# Recognizing a β-sheet edge on a single-stranded DNA-binding protein

The edge of a β-sheet poses a double problem for a binder. Its backbone amides and carbonyls call for a partner strand in register, while the side chains beside it form a patchwork of nonpolar and charged surfaces. Here such a site belonged to a single-stranded DNA-binding protein from Bacteroidota, and the partner was a 63-residue minibinder.

Target sequence: MNITGRLTRDAEVRTTSQQKQVVNFSVAINDSYRNKQGERIEQTTYFDCSYWITPNVAKILTKGSLVELSGRVTARAWTGNDGEAHAGLNFHTSQIKLHGGSRRTETVQATTGTSYKKTEDDLPF

Starting binder: PNHPPPPGTMAGILMFRREAMDMLVAVLKKKGKKAKELTVEIDPDDPNYMAKTRRQIAELAAQ

Predicted structure:
């Protein structure tokens, strides 16, 4: 299954006790279409994503990044610490394609100390 | 047959995932202290994924 959306915050790297590293991030999928009445319907779906293949990708996965992900979807429900039931979508990511929005990377050109914090490809010279 | 949304419809996919999440929450509440978390895999590559997912959730409820 493929999903396309934008990160809601910077990706985080966590290390398990087994020396495995996981990249965690949240992706918002925003969709807008017109119904039969001509009204614009806007929907946002959030996926809690994990990526186990390499931690290096976290350096380019920043808030607002547009990504296309391939992987598997699970739905889960759990009881929170407040005693309330919660549900969400998890995405076990096997492939990540970063779609560079060059205009978004332009806003950070003055701070190009390291590329790992920001997406800077597609600069027109 | 006429219930599965076309593969290209975002609304159909999003609606079904909401249904699956709501069903899981209902089962979780019925199980009470016997369950802390329930999960189900959704495979949209299967043309019968809605029926299969509903069956998995029903099996969780029966445990």
């Amino acid at each position: 299954m493929n999903i396309t959306g934008r990160l809601t915050r910077d990706a985080e790297v966590r290390t398990t006790s087994q020396q495995k590293q996981v990249v965690n991030f949240s992706v918002a999928i925003n969709d807008s279409y017109r119904n039969k009445q001509g009204e614009r319907i806007e929907q946002t779906t959030y996926f809690d994503c994990s990526y186990w293949i390499t931690p290096n990708v976290a350096k380019i996965l920043t808030k607002g990044s547009l990504v296309e992900l391939s992987g598997r979807v699970t739905a889960r429900a759990w009881t929170g610490n407040d005693g309330e039931a919660h549900a969400g979508l998890n995405f076990h990511t096997s492939q990540i394609k970063l779609h560079g929005g060059s205009r978004r990377t332009e806003t950070v050109q003055a701070t190009t100390g390291t590329s790992y914090k920001k997406t800077e490809d597609d600069l027109p010279f | 047959p006429n219930h599965p949304p076309p593969p290209g419809t975002m609304a159909g996919i999003l609606m079904f995932r909401r249904e699956a999440m709501d069903m899981l929450v209902a089962v979780l509440k019925k199980k009470g202290k016997k369950a802390k978390e329930l999960t189900v895999e959704i495979d949209p590559d299967d043309p019968n994924y809605m029926a299969k997912t509903r069956r998995q959730i029903a099996e969780l409820a029966a445990q």

All structures and binding outcomes in this account were computed, not measured.

In the starting model, binder residues 36 to 42 ran along the target's strand, forming backbone hydrogen bonds with its Thr79, Ala77, Ala75 and Val73. The binder's first helix lay across the adjoining sheet. Each design was made from the best so far, the incumbent, and compared with it. Throughout, substituted residues belong to the binder and the residues they touch belong to the target.

## Met21 to Val and Leu24 to Trp

Both substitutions fell in the first helix, where Met21 had rested on the target's Ala87, Gly88 and Leu89, and Leu24 on its Ala75 and Arg76. Predicted binding strength seemed lower than for the incumbent, which was retained. The variant could not be placed on the target with confidence, so any explanation is tentative: a short, branched Val may have underfilled one site, or Trp crowded the other.

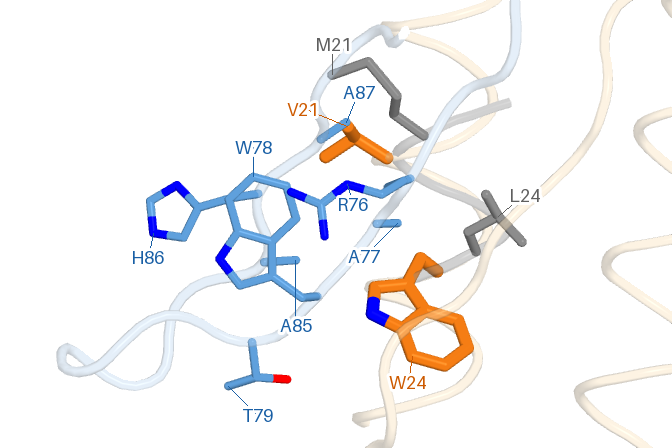
Met21 to Val and Leu24 to Trp near target Arg76, Trp78 and Ala87, with old side chains gray, new ones orange and target residues blue. Throughout, dashed lines are the polar contacts of just the one model drawn; the text goes by what most predictions agree on, which may be fewer bonds.

## Arg17 to Leu and Thr39 to Glu

Leu replaced helical Arg17, which had touched the target's Leu89, and Glu replaced Thr39, a strand residue lying against its Arg76. This binder was predicted to bind far more avidly and became the incumbent, carrying both substitutions forward.

Leu17 reached the target's Phe47 and Val73 as well as Leu89, and binder Leu14 also settled against Phe47. Glu39 lay on Thr74 and Arg76 without a salt bridge. Exchanging a charge for a hydrocarbon among nonpolar neighbors was the likelier benefit, although neither substitution was tested alone.

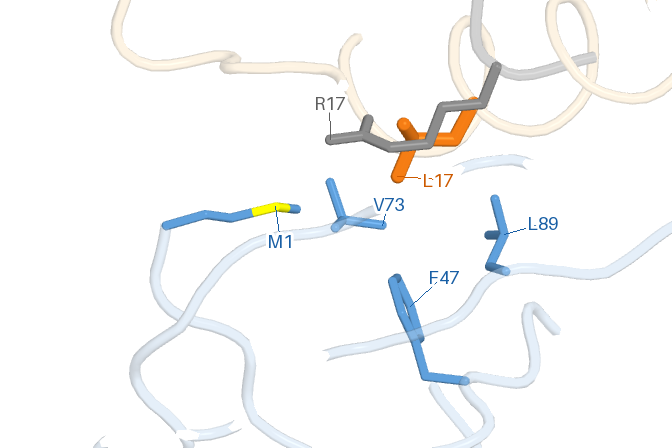
Arg17 to Leu with target Phe47, Val73 and Leu89.

## Leu14 to Glu, Leu28 to Met and Lys36 to Glu

In the helix, Leu14 had covered the target's Ile29, Asp31, Thr45 and Phe47, and Leu28 its Ala77 and Trp78. Binder Lys36, in a loop, had made a backbone hydrogen bond to Thr79. With these substitutions predicted binding moved downward, and none was kept.

Glu14 hydrogen-bonded to Gln43 and Thr45 but left Ile29 and Phe47, and it brought a negative charge close to Asp31. Met28 added contact with Ala85, while Glu36 lost the backbone bond. Repulsion, lost packing and weaker strand pairing could each have contributed.

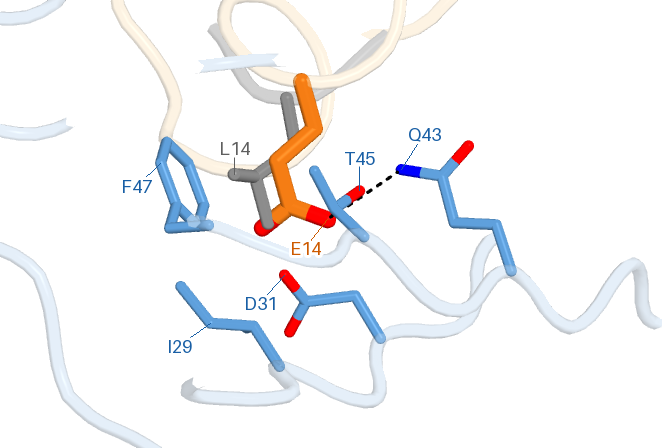
Leu14 to Glu with target Ile29, Asp31 and Phe47.

## His3 to Pro, Pro5 to Glu and Thr9 to Ser

In the binder's N-terminal loop, His3 had touched the target's Asn35 and Lys36, Pro5 had touched its Tyr33, and Thr9 had no lasting partner. The predicted effect on binding was neutral, and the incumbent stayed. None of the new residues held a contact, and binder Met15 left Tyr33, suggesting that these peripheral interactions mattered little.

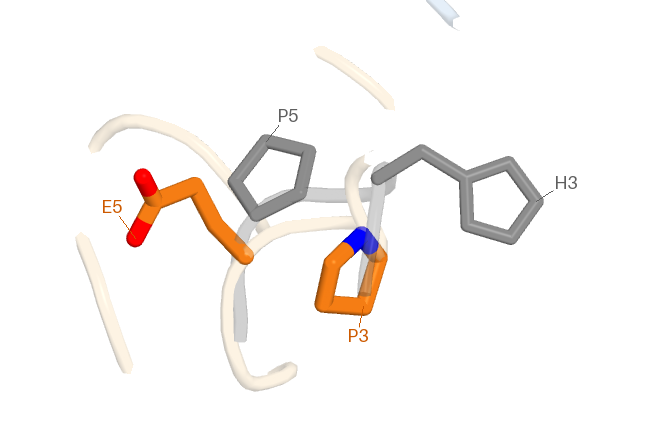
His3 to Pro and Pro5 to Glu, with the old binder overlaid on the new pose and no target residue near enough to draw.

## Pro4 to His, Lys30 to Arg and Gln56 to Arg

These substitutions lay in the N-terminal loop, first helix and second helix, respectively, at positions without steady target contact. When they were introduced, predicted binding improved, and the design became the incumbent with all three. His4 only grazed the target's Arg34 and neither arginine engaged the target, so the contacts did not explain the gain.

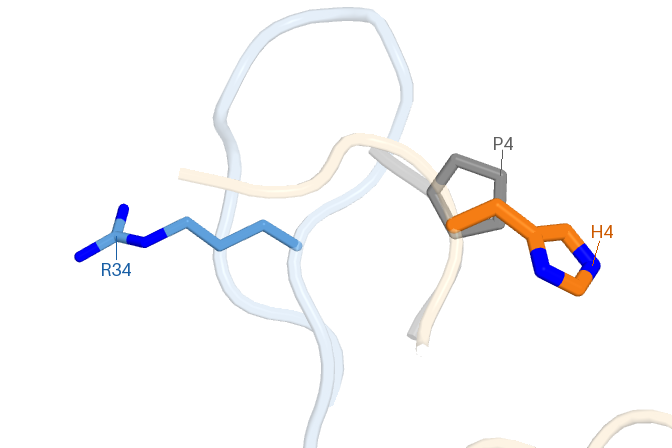
Pro4 to His beside target Arg34.

## Leu14 to Asn and Leu24 to Phe

Asn replaced Leu14 on the patch around the target's Ile29 and Phe47, and Phe replaced Leu24 over its Ala75 and Arg76. Predicted binding strength appeared far lower than for the incumbent, and the pair was discarded.

Asn14 hydrogen-bonded to Asp31 and still touched Thr45, but lost Ile29 and Phe47. Phe24 extended to Ala77. The new hydrogen bond probably did not repay the lost nonpolar burial, though the bulkier ring may also have fitted poorly.

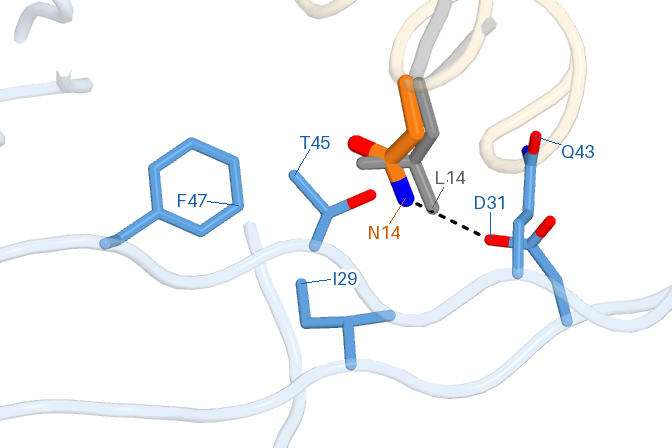
Leu14 to Asn with target Ile29, Asp31, Thr45 and Phe47.

## Pro5 to Tyr and Glu39 to Gln

Pro5 had leaned on the target's Tyr33, and Glu39 on its Thr74 and Arg76. The binder with Tyr and Gln in their places was expected to bind about as avidly as the incumbent, which remained. Both new residues kept those partners, so a negative charge at position 39 appeared unnecessary.

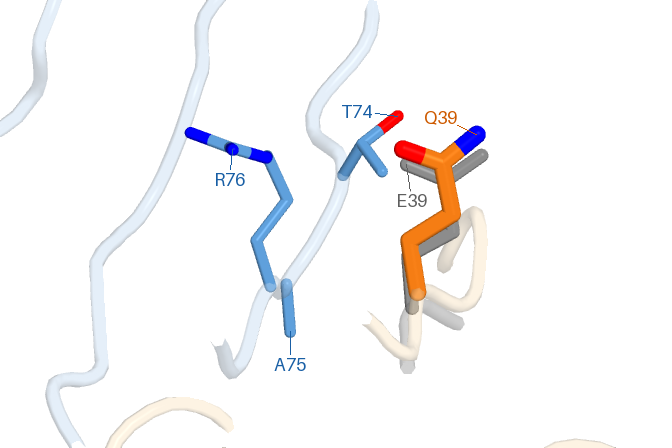
Glu39 to Gln with target Thr74 and Arg76.

## His3 to Phe, Arg18 to Tyr and Pro44 to Glu

Binder His3 had touched the target's Lys36, helical Arg18 its Gln43, and Pro44, in the loop after the strand, its Met1. The modelled direction of binding was steeply downward, and the substitutions were dropped.

Phe3 found no partner, Tyr18 traded Gln43 for a hydrogen bond to Thr45, and Glu44 bonded to the backbone of Met1. Binder Leu14 also lost Ile29, hinting that the helix sat less well despite the added hydrogen bonds.

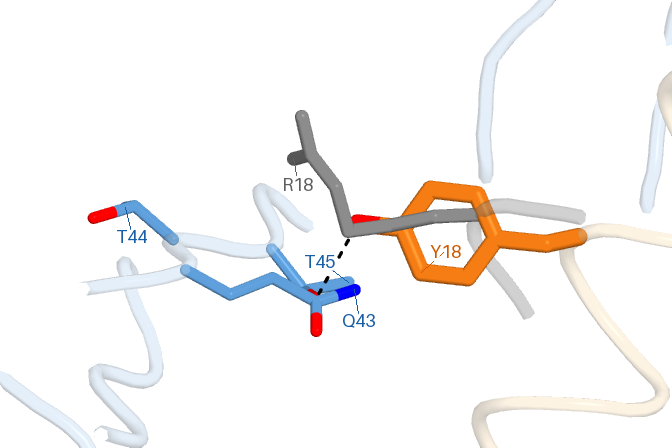
Arg18 to Tyr with target Gln43 and Thr45.

## Pro5 to Trp and Lys36 to Thr

Trp replaced Pro5, a neighbor of the target's Tyr33, and Thr replaced binder Lys36, whose backbone had paired with Thr79. The computed effect on binding was neutral, leaving the incumbent in place. Trp5 made no lasting contact, while Thr36 preserved the hydrogen bond, which evidently did not require a lysine side chain.

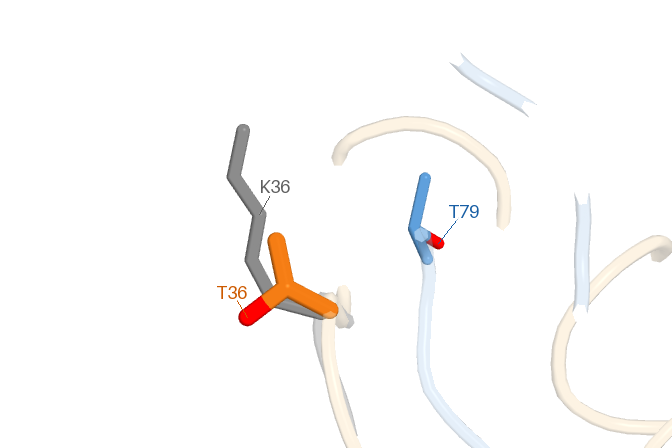
Binder Lys36 to Thr beside target Thr79.

## His4 to Tyr, Glu39 to Gln and Lys52 to Asp

His4 had brushed the target's Arg34, Glu39 had rested on its Thr74 and Arg76, and Lys52, in the second helix, had no steady partner. When these substitutions entered the incumbent, predicted binding held steady, and they were not adopted. Tyr4 and Gln39 reproduced the old contacts, and the charge reversal at position 52 was probably tolerated because it lay outside the interface.

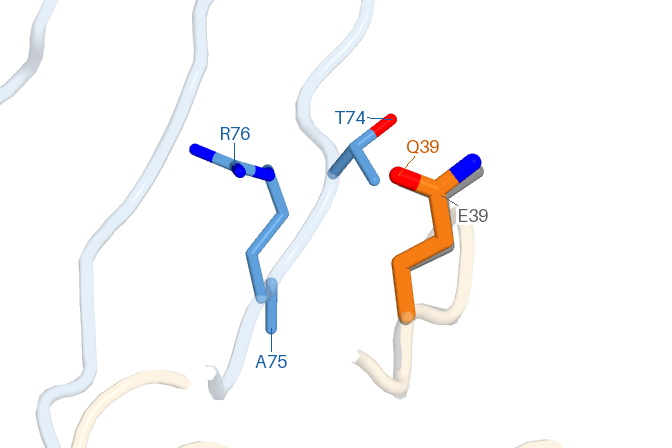
Glu39 to Gln alongside target Thr74, Ala75 and Arg76.

## Gly8 to Ser, Arg30 to Lys and Arg56 to Gln

This design altered a loop glycine and restored two helical residues of the starting binder; none of the positions had held a target contact. Predicted binding strength seemed level with the incumbent, which was kept. The new residues also stayed clear of the target, suggesting that the two arginines had not been essential to the earlier gain.

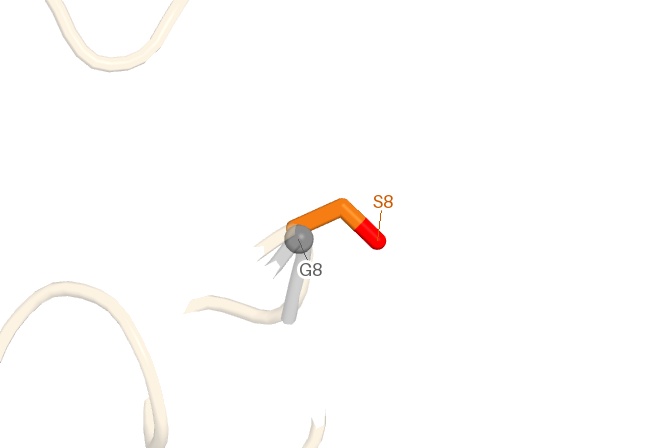
Gly8 to Ser, with no target residue close enough to draw.

## Lys29 to His, Glu39 to Asp and Asp45 to Glu

Helical Lys29 had touched the target's Ala85, Glu39 its Thr74 and Arg76, and loop residue Asp45 had just reached its Met1. The variant was predicted to bind about as avidly as the incumbent and did not replace it. His29 and Asp39 kept the same partners. Glu45 gained a hydrogen bond to the Met1 backbone, perhaps too exposed to water to add much.

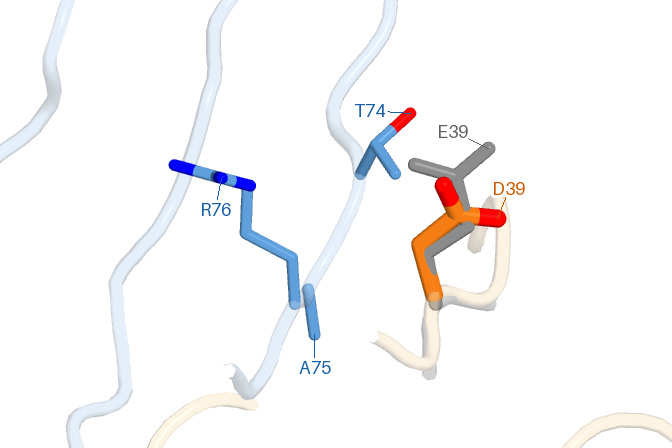
Glu39 to Asp with target Thr74 and Arg76.

## His3 to Tyr, Leu14 to Tyr and Glu37 to Asp

His3 had touched the target's Lys36, and Leu14 the patch around its Phe47. Strand residue Glu37 had formed a salt bridge with Arg76 and lain against Trp78. Predicted binding turned downward, and the incumbent stood.

Tyr3 lost its partner, and Tyr14 kept Ile29, Asp31 and Phe47 but not Thr45. Asp37 preserved the old contacts, yet the backbone bond between binder Lys36 and target Thr79 disappeared. Either the rigid ring at position 14 or the shorter acid may have shifted the fit.

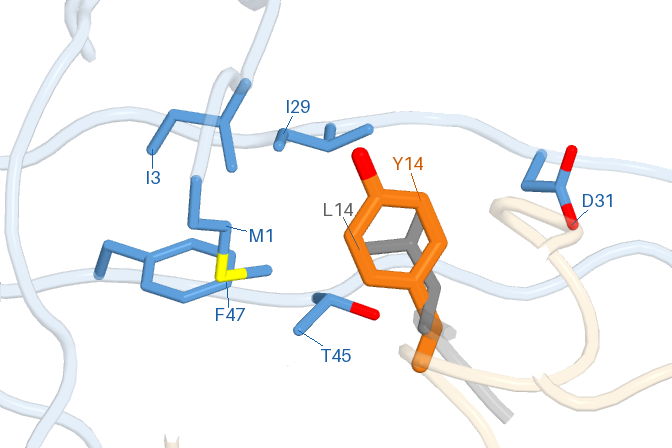
Leu14 to Tyr with target Ile29, Asp31, Thr45 and Phe47.

## Arg18 to Ala and Val40 to Pro

Arg18 had lain against the target's Gln43, and Val40, in the middle of the binder's strand, had hydrogen-bonded through its backbone to Ala75. The predicted effect on binding was strongly negative, and neither substitution was kept.

Ala18 held no contact. Proline has no amide hydrogen to donate, and Pro40 lost the bond to Ala75, while binder Glu41 lost its salt bridge to target Arg72. Disrupted strand pairing was a likely cause, although truncating Arg18 may have shared the cost.

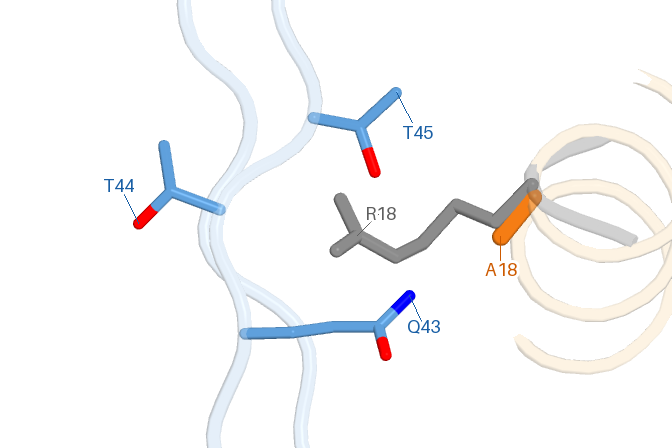
Arg18 to Ala near target Gln43 and Thr45.

## Ala11 to Glu, Met21 to Phe and Glu39 to Met

Helical Ala11 had grazed the target's Asp31, Met21 had covered its Ala87, Gly88 and Leu89, and Glu39 its Thr74 and Arg76. When the substitutions were introduced, modelled binding declined sharply, so the incumbent remained.

Phe21 and Met39 kept the same neighbors, Glu11 skimmed Asp31, Ser32 and Tyr33, and binder Leu14 lost Ile29. A stiff ring in place of flexible Met may have displaced the helix, or Asp31 may have repelled the new acid.

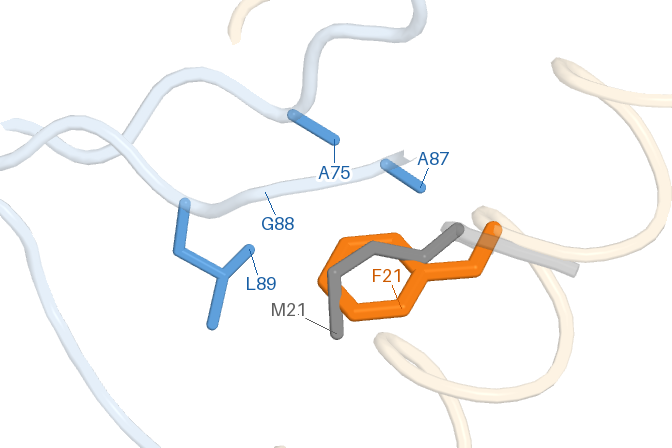
Met21 to Phe with target Ala87, Gly88 and Leu89.

## Leu14 to Arg and Glu39 to Ala

Arg replaced Leu14 over the target's Ile29, Asp31, Thr45 and Phe47, and Ala replaced Glu39 beside its Thr74 and Arg76. Predicted binding strength appeared level with the incumbent, which stayed.

Arg14 kept Ile29, Thr45 and Phe47 and formed a salt bridge with Asp31. Its long side chain apparently stood in for leucine while offering the charge a partner. Ala39 touched only Arg76, again suggesting that this position demanded little.

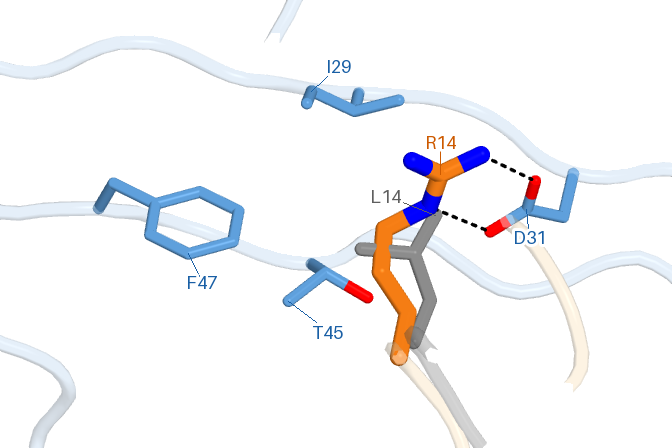
Leu14 to Arg with target Ile29, Asp31, Thr45 and Phe47.

## Leu38 to Ile and Asp45 to Gly

Strand residue Leu38 had paired through its backbone with the target's Ala77, and Asp45 had only brushed its Met1. This binder was expected to bind about as avidly as the incumbent and was not carried forward. Ile, well suited to strands, preserved the pairing, and Gly45 gave up a contact that was probably marginal.

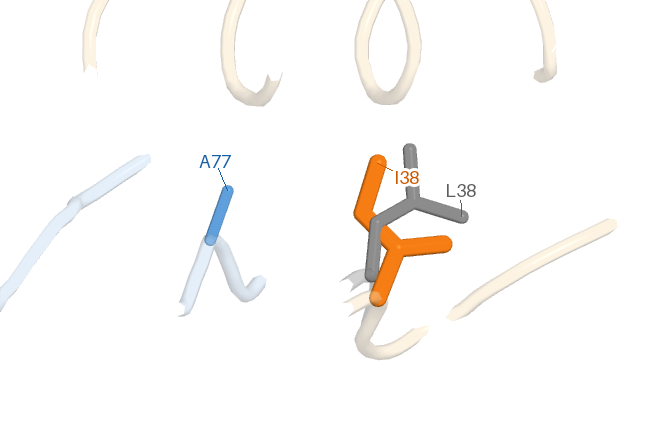
Leu38 to Ile beside target Ala77.

## Asn2 to Thr, Arg18 to His and Leu24 to Lys

Asn2, near the N-terminus, had grazed the target's Arg34, Arg18 had touched its Gln43, and Leu24 its Ala75 and Arg76. The predicted course of binding was sharply downward, and the design was set aside.

Thr2 made no contact, and His18, like Tyr before it, exchanged Gln43 for a hydrogen bond to Thr45. Lys24 lay along Ala75, Arg76 and Ala77. Placing a positive charge by small nonpolar residues and an arginine was plausibly costly, but could not be separated from the loss of Arg18.

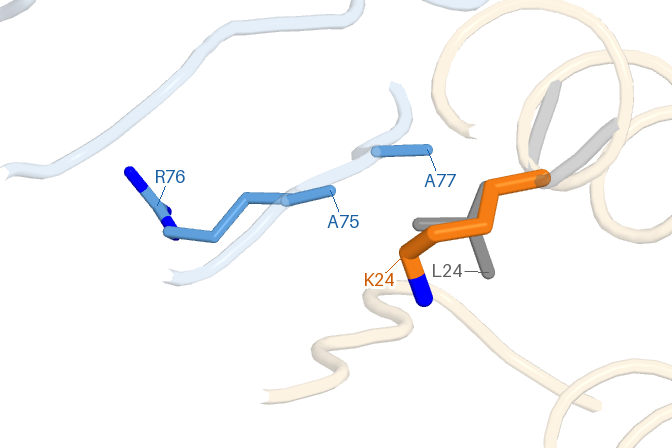
Leu24 to Lys with target Ala75, Arg76 and Ala77, the old binder overlaid on the new pose.

## Leu14 to Lys, Met15 to Gln and Leu38 to Ala

Leu14 had covered the patch around the target's Phe47, neighboring Met15 had touched its Tyr33, and Leu38 had paired with its Ala77. The computed effect on binding was strongly negative, and the incumbent was retained.

Lys14 formed a salt bridge with Asp31 but, unlike Arg, lost Ile29, Thr45 and Phe47, suggesting that charge pairing could not replace packing. Gln15 left Tyr33. Ala38 kept the backbone bond, though its smaller side chain may have supported the binder's fold less well.

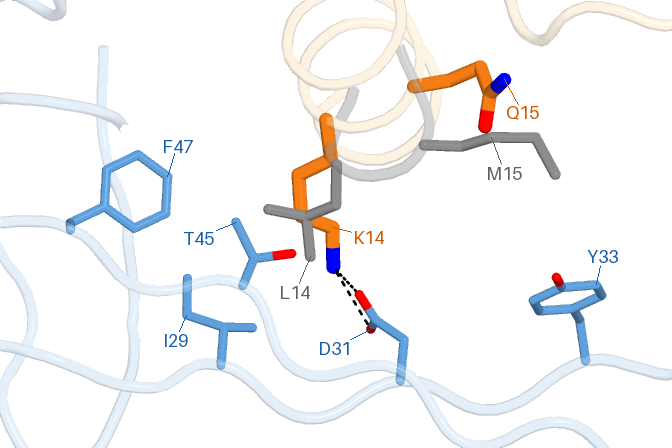
Leu14 to Lys and Met15 to Gln with target Asp31, Tyr33 and Phe47.

## The final design and the demands of the site

The best design overall combined Arg17 to Leu and Thr39 to Glu with Pro4 to His, Lys30 to Arg and Gln56 to Arg. It was predicted to bind far better than the starting binder, through a confidently modelled interface.

Final binder: PNHHPPPGTMAGILMFLREAMDMLVAVLKRKGKKAKELEVEIDPDDPNYMAKTRRRIAELAAQ

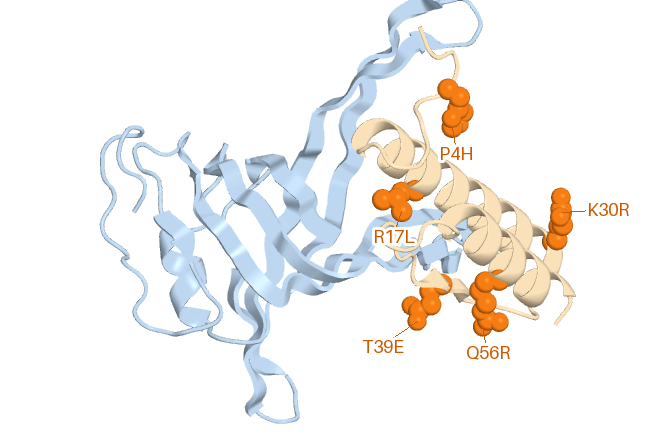
The final complex, with the target pale blue, the binder pale orange and side chains that differ from the start as orange spheres.

The predictions favored an unbroken binder strand, with residues 36, 38, 40 and 42 pairing with the target's Thr79, Ala77, Ala75 and Val73. Proline was best avoided at position 40, while Leu or Ile served at 38. Binder Glu37 and Glu41 met the target's Arg76 and Arg72, whereas position 39 accepted Glu, Gln, Asp or Ala.

On the helix, the predictions favored nonpolar side chains of moderate size: Leu17 against the target's Phe47, Val73 and Leu89, Met21 over its Ala87 to Leu89, and Leu24 and Leu28 along its Ala75 to Trp78. Position 14 appeared to need a side chain spanning Ile29, Thr45 and Phe47, as Leu and Arg did and Glu, Asn, Tyr and Lys did not. Every design that replaced Arg18, Met21 or Leu24 fared worse, although always with other substitutions present, so these residues were best preserved. The N-terminal loop allowed more freedom. Above all, the predictions disfavored giving up helix packing or backbone pairing in exchange for an isolated polar contact.